# Variants of a minibinder against the chloroplastic heme-binding-like protein At3g10130

A tryptophan that follows two prolines in a loop marks the binding site on the target, the chloroplastic heme-binding-like protein At3g10130 from Pentapetalae. All three helices of the 86-residue starting minibinder touched this tryptophan, and helix 2 also ran across the target's strands. All effects on binding were estimated from computed structures, and none was tested by experiment.

Target sequence: MGMVLGKITVETPKYEVLATTGDYEIRKYSPSVIAEVTYDPTQFNSDKDGGFTILANYIGAFGKPMNEKPEKIEMTVPVITKTASEKIAMTAPVVTKSGVGGSETVTMGFILPSKYVKAEDAPRPLDERVVIREEGERKYGVVRFSGVARDEVVAEKVEKLKACLERDGYKVAGDFVLGRYNPPWTLPPLRTNEVMIPVE

Starting binder sequence: GYLTKKEMDAITDATIAMVRRDMKDASPVEAETEYLYFIIEVSRLKDQARAAGDENYLEFLKLFGRRFGKFMRELVAQKAREKLAQ

Predicted complex (target, then binder):
């Protein structure tokens, strides 16, 4: 009871390890179906749920699933977030990127369980702000680390991983993805985080 | 049950204190991610407790979910205000 051990007990995205070094792995991830929402994080109000909480409603975490069936949907980890000027497919763990224009936007999403092979296999959301989309097969260079994944630590991991990938002849194909695998009460030394950089 | 109400509150208090300390310098996106994860994890644990017939643990999870959820919503809102003020 009340364990803070960092065990991962839910489905994670499927992948094949193509190469392993002492510094990183090359992984090939299977196609995925993603549920996501885009919102302005500065507009959150504690008396009103933010846009991102409608994802929890969609899968039924607050009770009755807010989808057409209705169907309760099992959680996967990690939770995916990106801060970007463009809705880039969230094909894996959380991504963070600077916004666009006069305000930042955040896209937060879940990779749905692997039984949902195409977007049409997932139940249709009742709230239009939830977008269901597909992401194809993709490759990443990946480094795993413990502790709290603060921005400056993540930046160091990204820079080092990019350097290692370039040194070894891989071509970086996009912005990094950050995966956070544990709930907020997990002790920092027991957390699992991954920086993932898409490669060709 | 094996948890008293006082113990449930004490565990909840300690968890809030720990997360408040760990999240002091968190970005808005980090805080939002942790809050979403909390929502889903507590829901999953409640389902497990119901399936096991563990009514005492389920009572704890309801108390924890209510109190920790309020804390996290306030934390996320505070981070949003701080970002807007920059």
């Amino acid at each position: 009871m009340g364990m803070v051990l960092g065990k991962i007990t839910v489905e994670t995205p499927k992948y094949e390890v193509l190469a392993t070094t002492g510094d990183y792995e090359i992984r090939k991830y299977s196609p995925s179906v993603i549920a996501e929402v885009t919102y302005d994080p500065t507009q959150f109000n504690s008396d009103k749920d933010g846009g991102f909480t409608i994802l929890a409603n969609y899968i039924g975490a607050f009770g009755k699933p807010m989808n057409e069936k209705p169907e309760k949907i099992e959680m996967t980890v990690p939770v995916i977030t990106k801060t970007a000027s463009e809705k880039i497919a969230m094909t894996a763990p959380v991504v963070t990127k600077s916004g666009v224009g006069g305000s930042e936007t955040v896209t937060m999403g879940f990779i749905l369980p692997s039984k949902y092979v195409k977007a049409e296999d997932a139940p249709r959301p009742l709230d239009e702000r939830v977008v269901i989309r597909e992401e194809g097969e993709r490759k990443y260079g990946v480094v795993r680390f413990s502790g709290v994944a603060r921005d400056e630590v993540v930046a160091e991991k990204v820079e080092k991983l990019k350097a290692c990938l370039e040194r070894d002849g891989y071509k970086v194909a996009g912005d990094f993805v950050l995966g956070r695998y544990n709930p907020p009460w997990t002790l920092p030394p027991l957390r699992t985080n991954e920086v993932m950089i898409p490669v060709e | 049950g094996y948890l008293t109400k006082k113990e449930m509150d004490a565990i909840t208090d300690a968890t809030i204190a720990m997360v408040r300390r760990d999240m002091k310098d968190a970005s808005p996106v980090e805080a939002e991610t942790e809050y979403l994860y909390f929502i889903i994890e507590v829901s999953r644990l409640k389902d497990q407790a119901r399936a096991a017939g563990d009514e005492n643990y389920l009572e704890f999870l309801k108390l924890f979910g209510r109190r920790f959820g309020k804390f996290m919503r306030e934390l996320v809102a505070q981070k949003a205000r701080e970002k807007l003020a920059q």

Each design was made from the running best, initially the starting binder, and compared with it. Residues belong to the binder unless identified as the target's.

## 1. E32Q and T33A

Together, E32Q and T33A were expected to reduce affinity greatly. In helix 2, E32 had hydrogen-bonded to target Y39, and T33 had rested against target V79 and R180. The swaps removed a charge and shortened a side chain, but no reliable binding pose emerged to show which mattered.

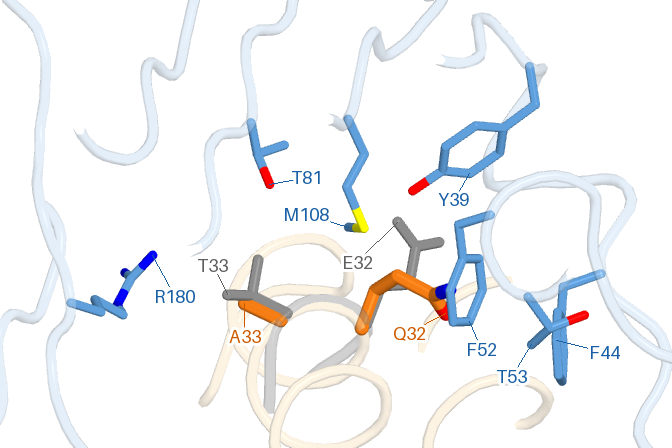
E32Q and T33A are overlaid on the earlier pose, with old side chains gray, new ones orange, and target residues, including Y39, F52 and R180, blue. Here and below, any dashes link polar atoms that lie close in one sampled model; a bond that most other predictions lack is treated as absent in the text.

## 2. A26W and A77V

Swapping in A26W and A77V was expected to reduce affinity. Loop residue A26 had grazed target R150, while A77 in helix 3 had sat against target F44 and S46. Either larger side chain may have crowded its site, although the binder's placement was too uncertain to tell.

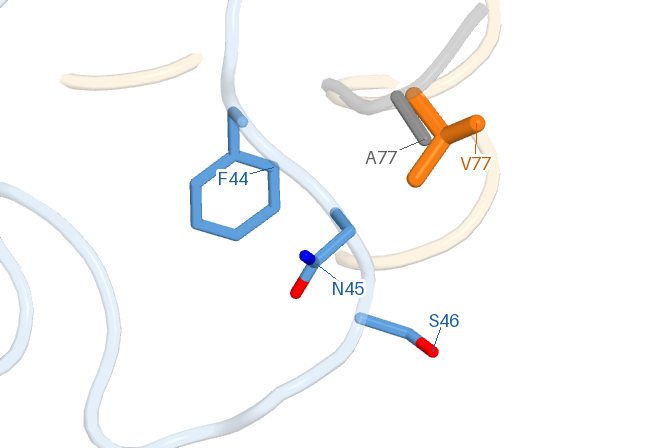
A77V is shown beside target F44, N45 and S46.

## 3. Y37E and S43Y

Y37E with S43Y was expected to reduce affinity sharply. In helix 2, Y37 had lain against target V77, V79 and Y181 through P183, and S43 had hydrogen-bonded to the backbone of target A61. No dependable complex was predicted. Burying a carboxylate or replacing a small serine with a ring could each have been costly.

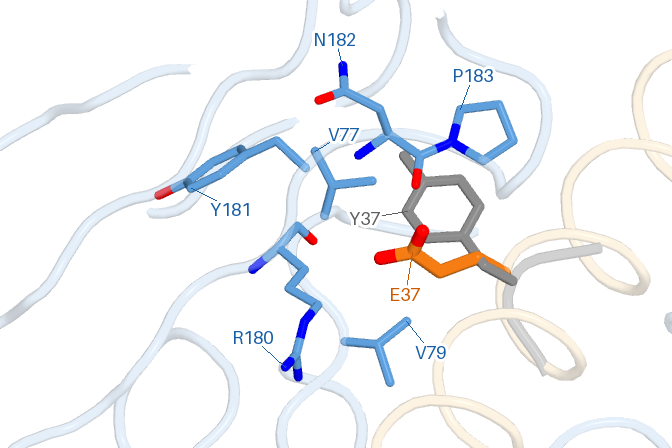
Y37E is overlaid on the earlier pose among target V77, V79, Y181 and P183.

## 4. R44P

The single swap R44P was expected to reduce affinity greatly. R44 had hydrogen-bonded to target T9 and touched target V10, and the variant could not be placed reliably. Proline lacks a backbone amide hydrogen, so it probably disturbed helix 2 besides removing those contacts.

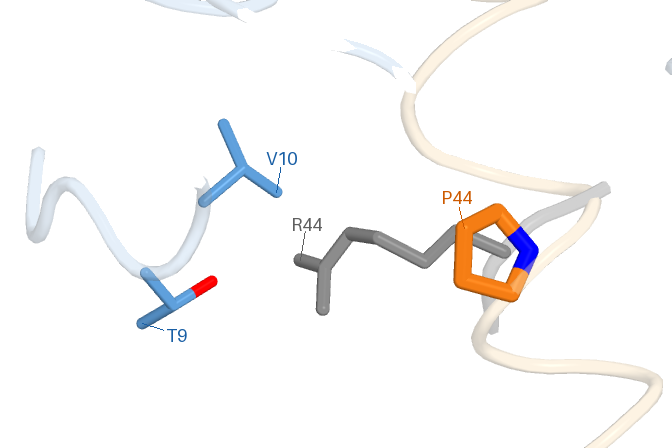
R44P is overlaid on the earlier pose near target T9 and V10.

## 5. Y37H

Y37H was expected to enhance affinity greatly, and this design became the running best. Histidine kept most of tyrosine's neighbors, exchanged target V77 for M75, and moved its hydrogen bond from the backbone of target Y181 to that of N182. The smaller ring may have fitted more easily between strand and loop.

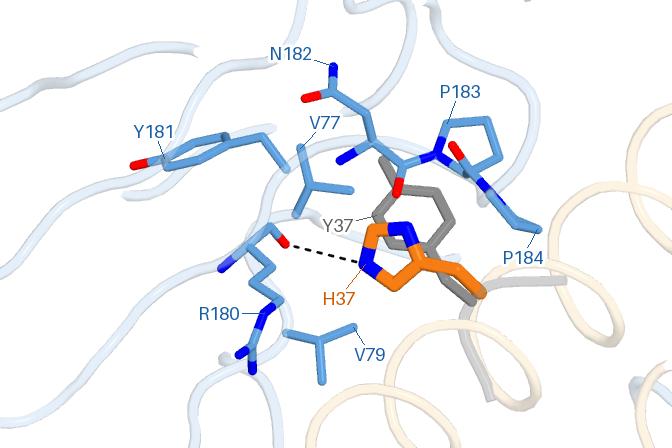
Y37H is shown with target V79, Y181, N182 and P183.

## 6. Y57N and A80V

The helix 3 swaps Y57N and A80V were expected to enhance affinity, and both were carried forward. Position 57 gave up a marginal contact with target M1. V80 stayed against target T42, which K83 left, and R73 gained target F44. Valine's extra nonpolar surface may have helped, but neither swap was isolated.

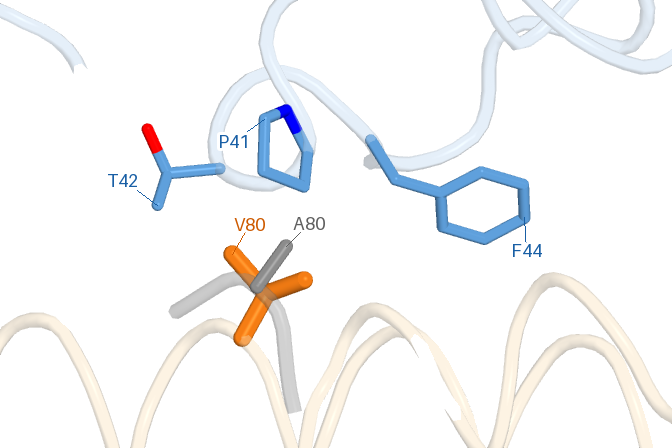
A80V is shown beside target P41, T42 and F44.

## 7. M23D

With M23D, affinity was expected to stay about the same, and the swap was not kept. M23 in helix 1 had made no consistent target contact. Aspartate only brushed target R191, apparently too loosely to profit from the opposite charge.

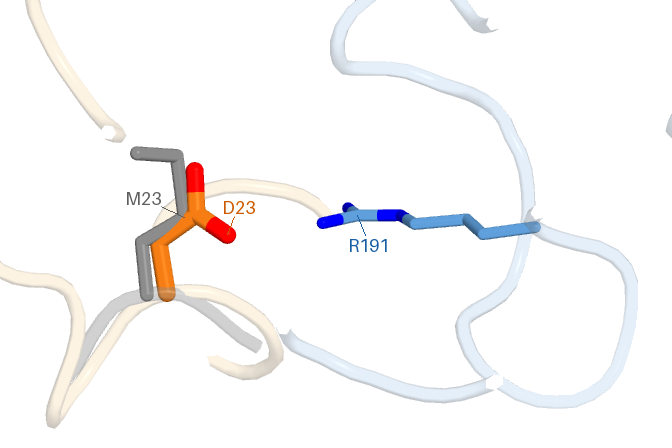
M23D is shown near target R191.

## 8. E34K

E34K was expected to reduce affinity severely. E34 in helix 2 had touched target P184 and formed a salt bridge with target R191. No trustworthy pose was obtained, but the charge reversal probably turned that attraction into repulsion.

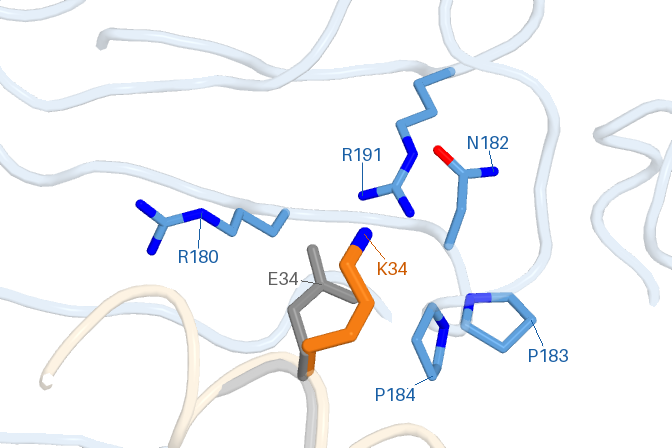
E34K is overlaid on the earlier pose near target R180, P184 and R191.

## 9. I40L and E41R

I40L and E41R were jointly expected to enhance affinity, giving a new running best. In helix 2, leucine retained the nonpolar patch of target A56, I59, M75 and F110. Arginine kept target P183 and W185 and also reached target I8. Nearby, R44 gained a salt bridge with target E74, so the benefit may have been partly indirect.

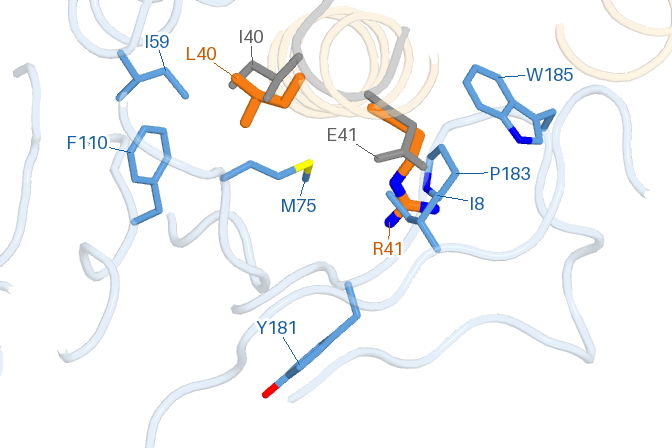
I40L and E41R are shown with target I8, I59, M75, F110 and W185.

## 10. M18Q, T33A, H37L and N57Y

Combining M18Q, T33A, H37L and N57Y was expected to enhance affinity, and all four entered the running best. In helix 1, Q18 replaced methionine's packing against target W185 with a hydrogen bond to its backbone. The restored Y57 bonded to the backbone of target V4, which asparagine had only grazed.

A33 kept target R180 but lost target V79. L37 gave up histidine's hydrogen bond and lay against target V79, R180 and N182, suggesting that fit mattered more there than polarity. No swap could be credited individually.

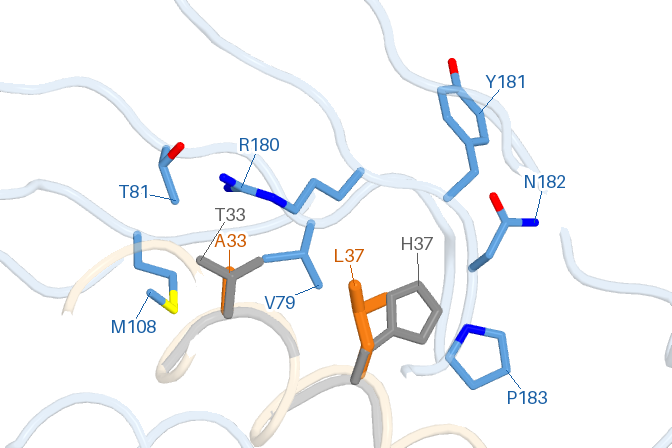
H37L and T33A are shown with target V79, R180 and N182.

## 11. L36V and Q48Y

L36V plus Q48Y was expected to reduce affinity greatly. In helix 2, L36 had reached target F52, V79 and M108, and Q48 had touched target I8. The shorter, beta-branched valine may have left a hydrophobic gap, or tyrosine may have been too bulky. Without a reliable pose, the cause remained open.

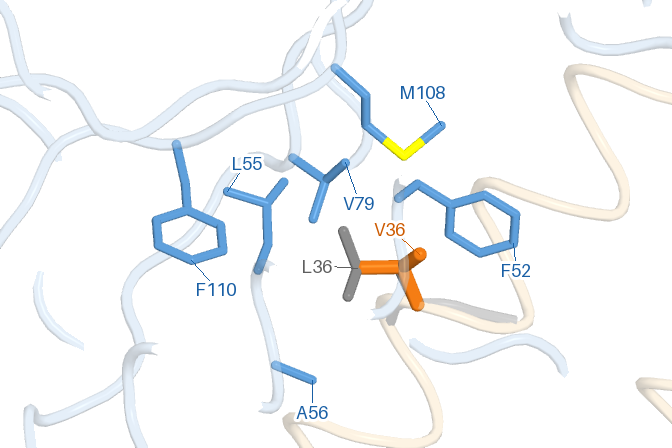
L36V is overlaid on the earlier pose among target F52, V79 and M108.

## 12. S27N, F38L, F64V and A77Q

The set S27N, F38L, F64V and A77Q was expected to reduce affinity sharply. N27 preserved a hydrogen bond to target D151, and L38 still met target P184 and W185. In helix 3, however, V64 lost target L5 and scarcely reached target W185, while Q77 lost target S46. Thinner aromatic cover around the tryptophan was one plausible cause.

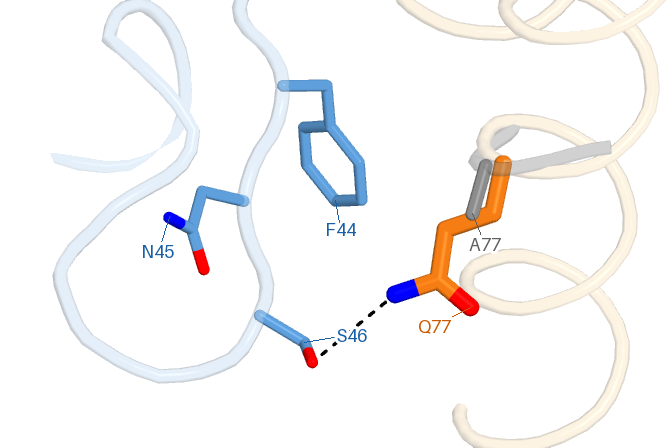
A77Q is shown beside target F44, N45 and S46.

## 13. A33Y

On its own, A33Y was expected to reduce affinity greatly. Alanine had touched only target R180, whereas tyrosine added target V79, T81 and a backbone hydrogen bond to target L178. Yet L40 lost target I59, and E30 left target R180 and approached the like-charged target D151. The ring probably displaced helix 2, costing more than its new contacts returned.

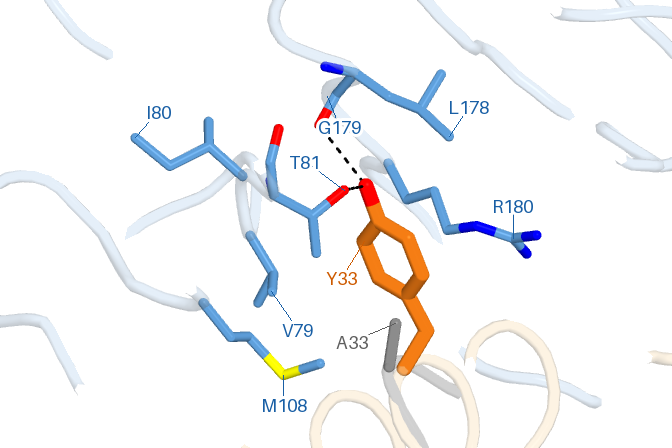
A33Y is shown with target V79, T81, L178 and R180.

## 14. L3M, R41F, F64I and R73S

L3M, R41F, F64I and R73S were expected to leave affinity essentially unchanged and were not retained. F41 lost target I8 but added target V10, M75, V77 and N182. Meanwhile, M3 and I64 made no lasting target contact, and S73 loosened the contact with target F44. Gains and losses may have cancelled.

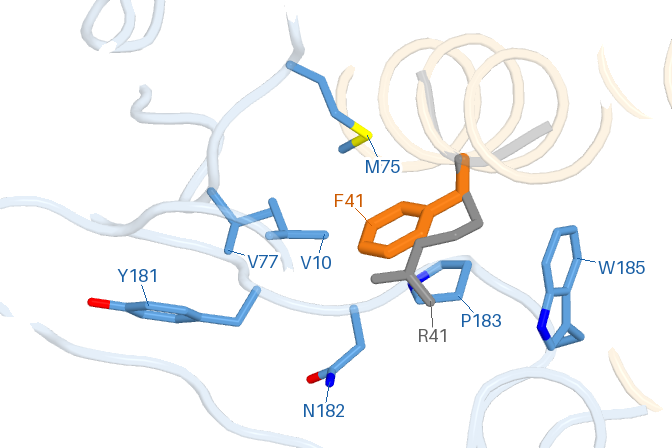
R41F is shown among target V10, M75, V77, P183 and W185.

## 15. E32W and L61I

Pairing E32W with L61I was expected to reduce affinity severely. E32 had hydrogen-bonded to target Y39 beside target P41 and F52, whereas L61 in helix 3 had only skimmed target L5. That contrast made tryptophan the likelier cause, although no well-defined complex was predicted.

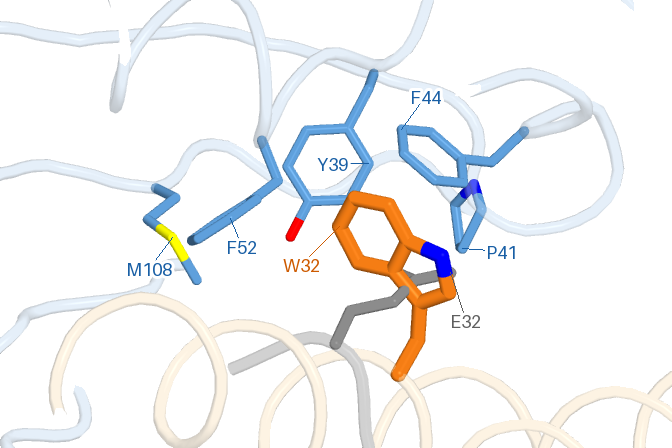
E32W is overlaid on the earlier pose near target Y39, P41 and F52.

## 16. E32V and Y57T

E32V and Y57T were expected to reduce affinity greatly. Valine could not reproduce glutamate's hydrogen bond to target Y39, and threonine was probably too short to bond with the backbone of target V4. The pose was uncertain, and either loss could have contributed.

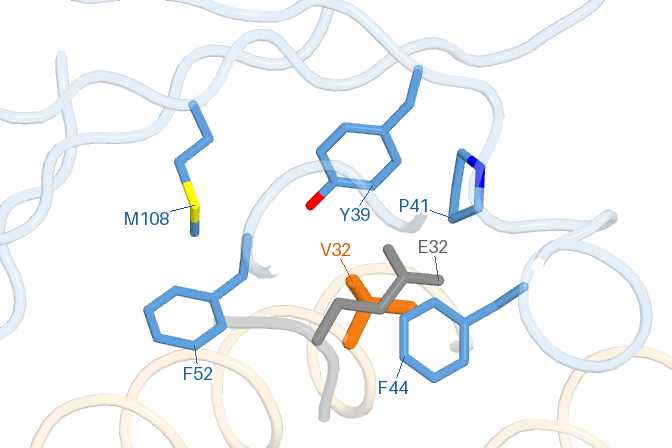
E32V is overlaid on the earlier pose near target Y39, P41 and F52.

## 17. L3M, E32K, R44Y and L84Y

Taken together, L3M, E32K, R44Y and L84Y were expected to reduce affinity. K32 hydrogen-bonded to the backbone of target Q43 instead of to target Y39, while Y35 lost target F44 and L36 lost target F52. Y44 kept the backbone bond to target T9 but forfeited the salt bridge with target E74. M3 lost a faint contact with target V4, and Y84 added target P41. The lost polar pairings may have outweighed the new packing.

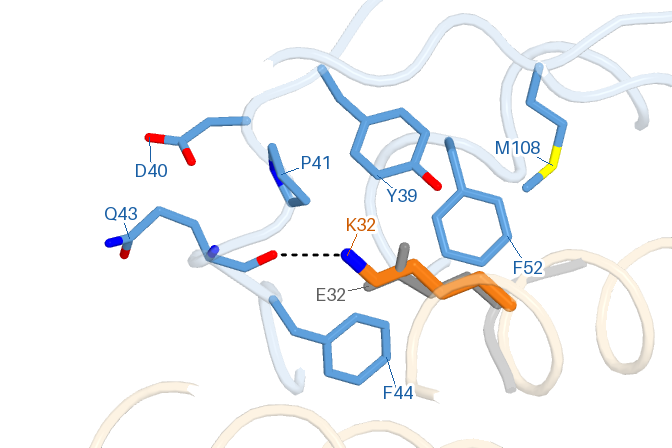
E32K is shown with target Y39, Q43 and F52.

## The best design and what the predictions favored

Design 10 ranked best overall. Its net swaps, M18Q, T33A, Y37L, I40L, E41R and A80V, were together expected to enhance affinity greatly over the start, and its interface was predicted with confidence.

Final binder sequence: GYLTKKEMDAITDATIAQVRRDMKDASPVEAEAEYLLFILRVSRLKDQARAAGDENYLEFLKLFGRRFGKFMRELVAQKVREKLAQ

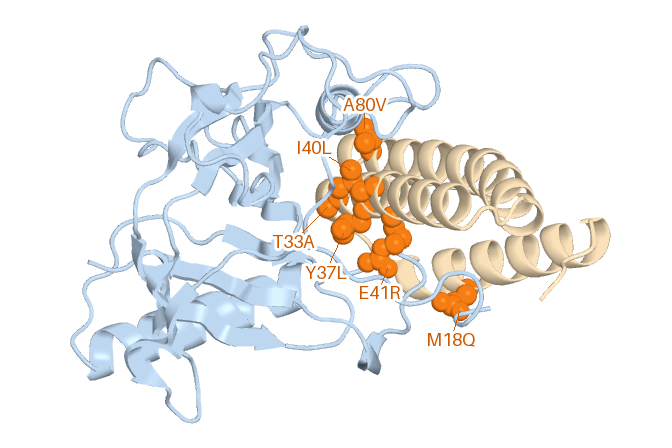
The final complex is shown with the target pale blue, the binder pale orange, and side chains that differ from the start as orange spheres.

The predictions favored an interface carried by helix 2, with leucines at 36, 37 and 40 covering target F52, I59, M75, V79, M108 and F110. Position 33 suited a small side chain, and position 37 a medium-sized, uncharged one. Around this core, the favored polar pairs were E32 with target Y39, E34 with target R191, and R44 with target T9 and E74.

Target W185 was best enclosed by F38, F64 and F68, with Q18 bonding to its backbone and arginine, or possibly phenylalanine, at 41. Elsewhere on helix 3, the favored combination was Y57, A77 and V80.

The predictions argued most directly against tyrosine at 33, lysine at 34 and proline at 44. Every design that replaced E32, shortened L36 or enlarged A77 also had lower expected affinity, although each of those swaps came with others.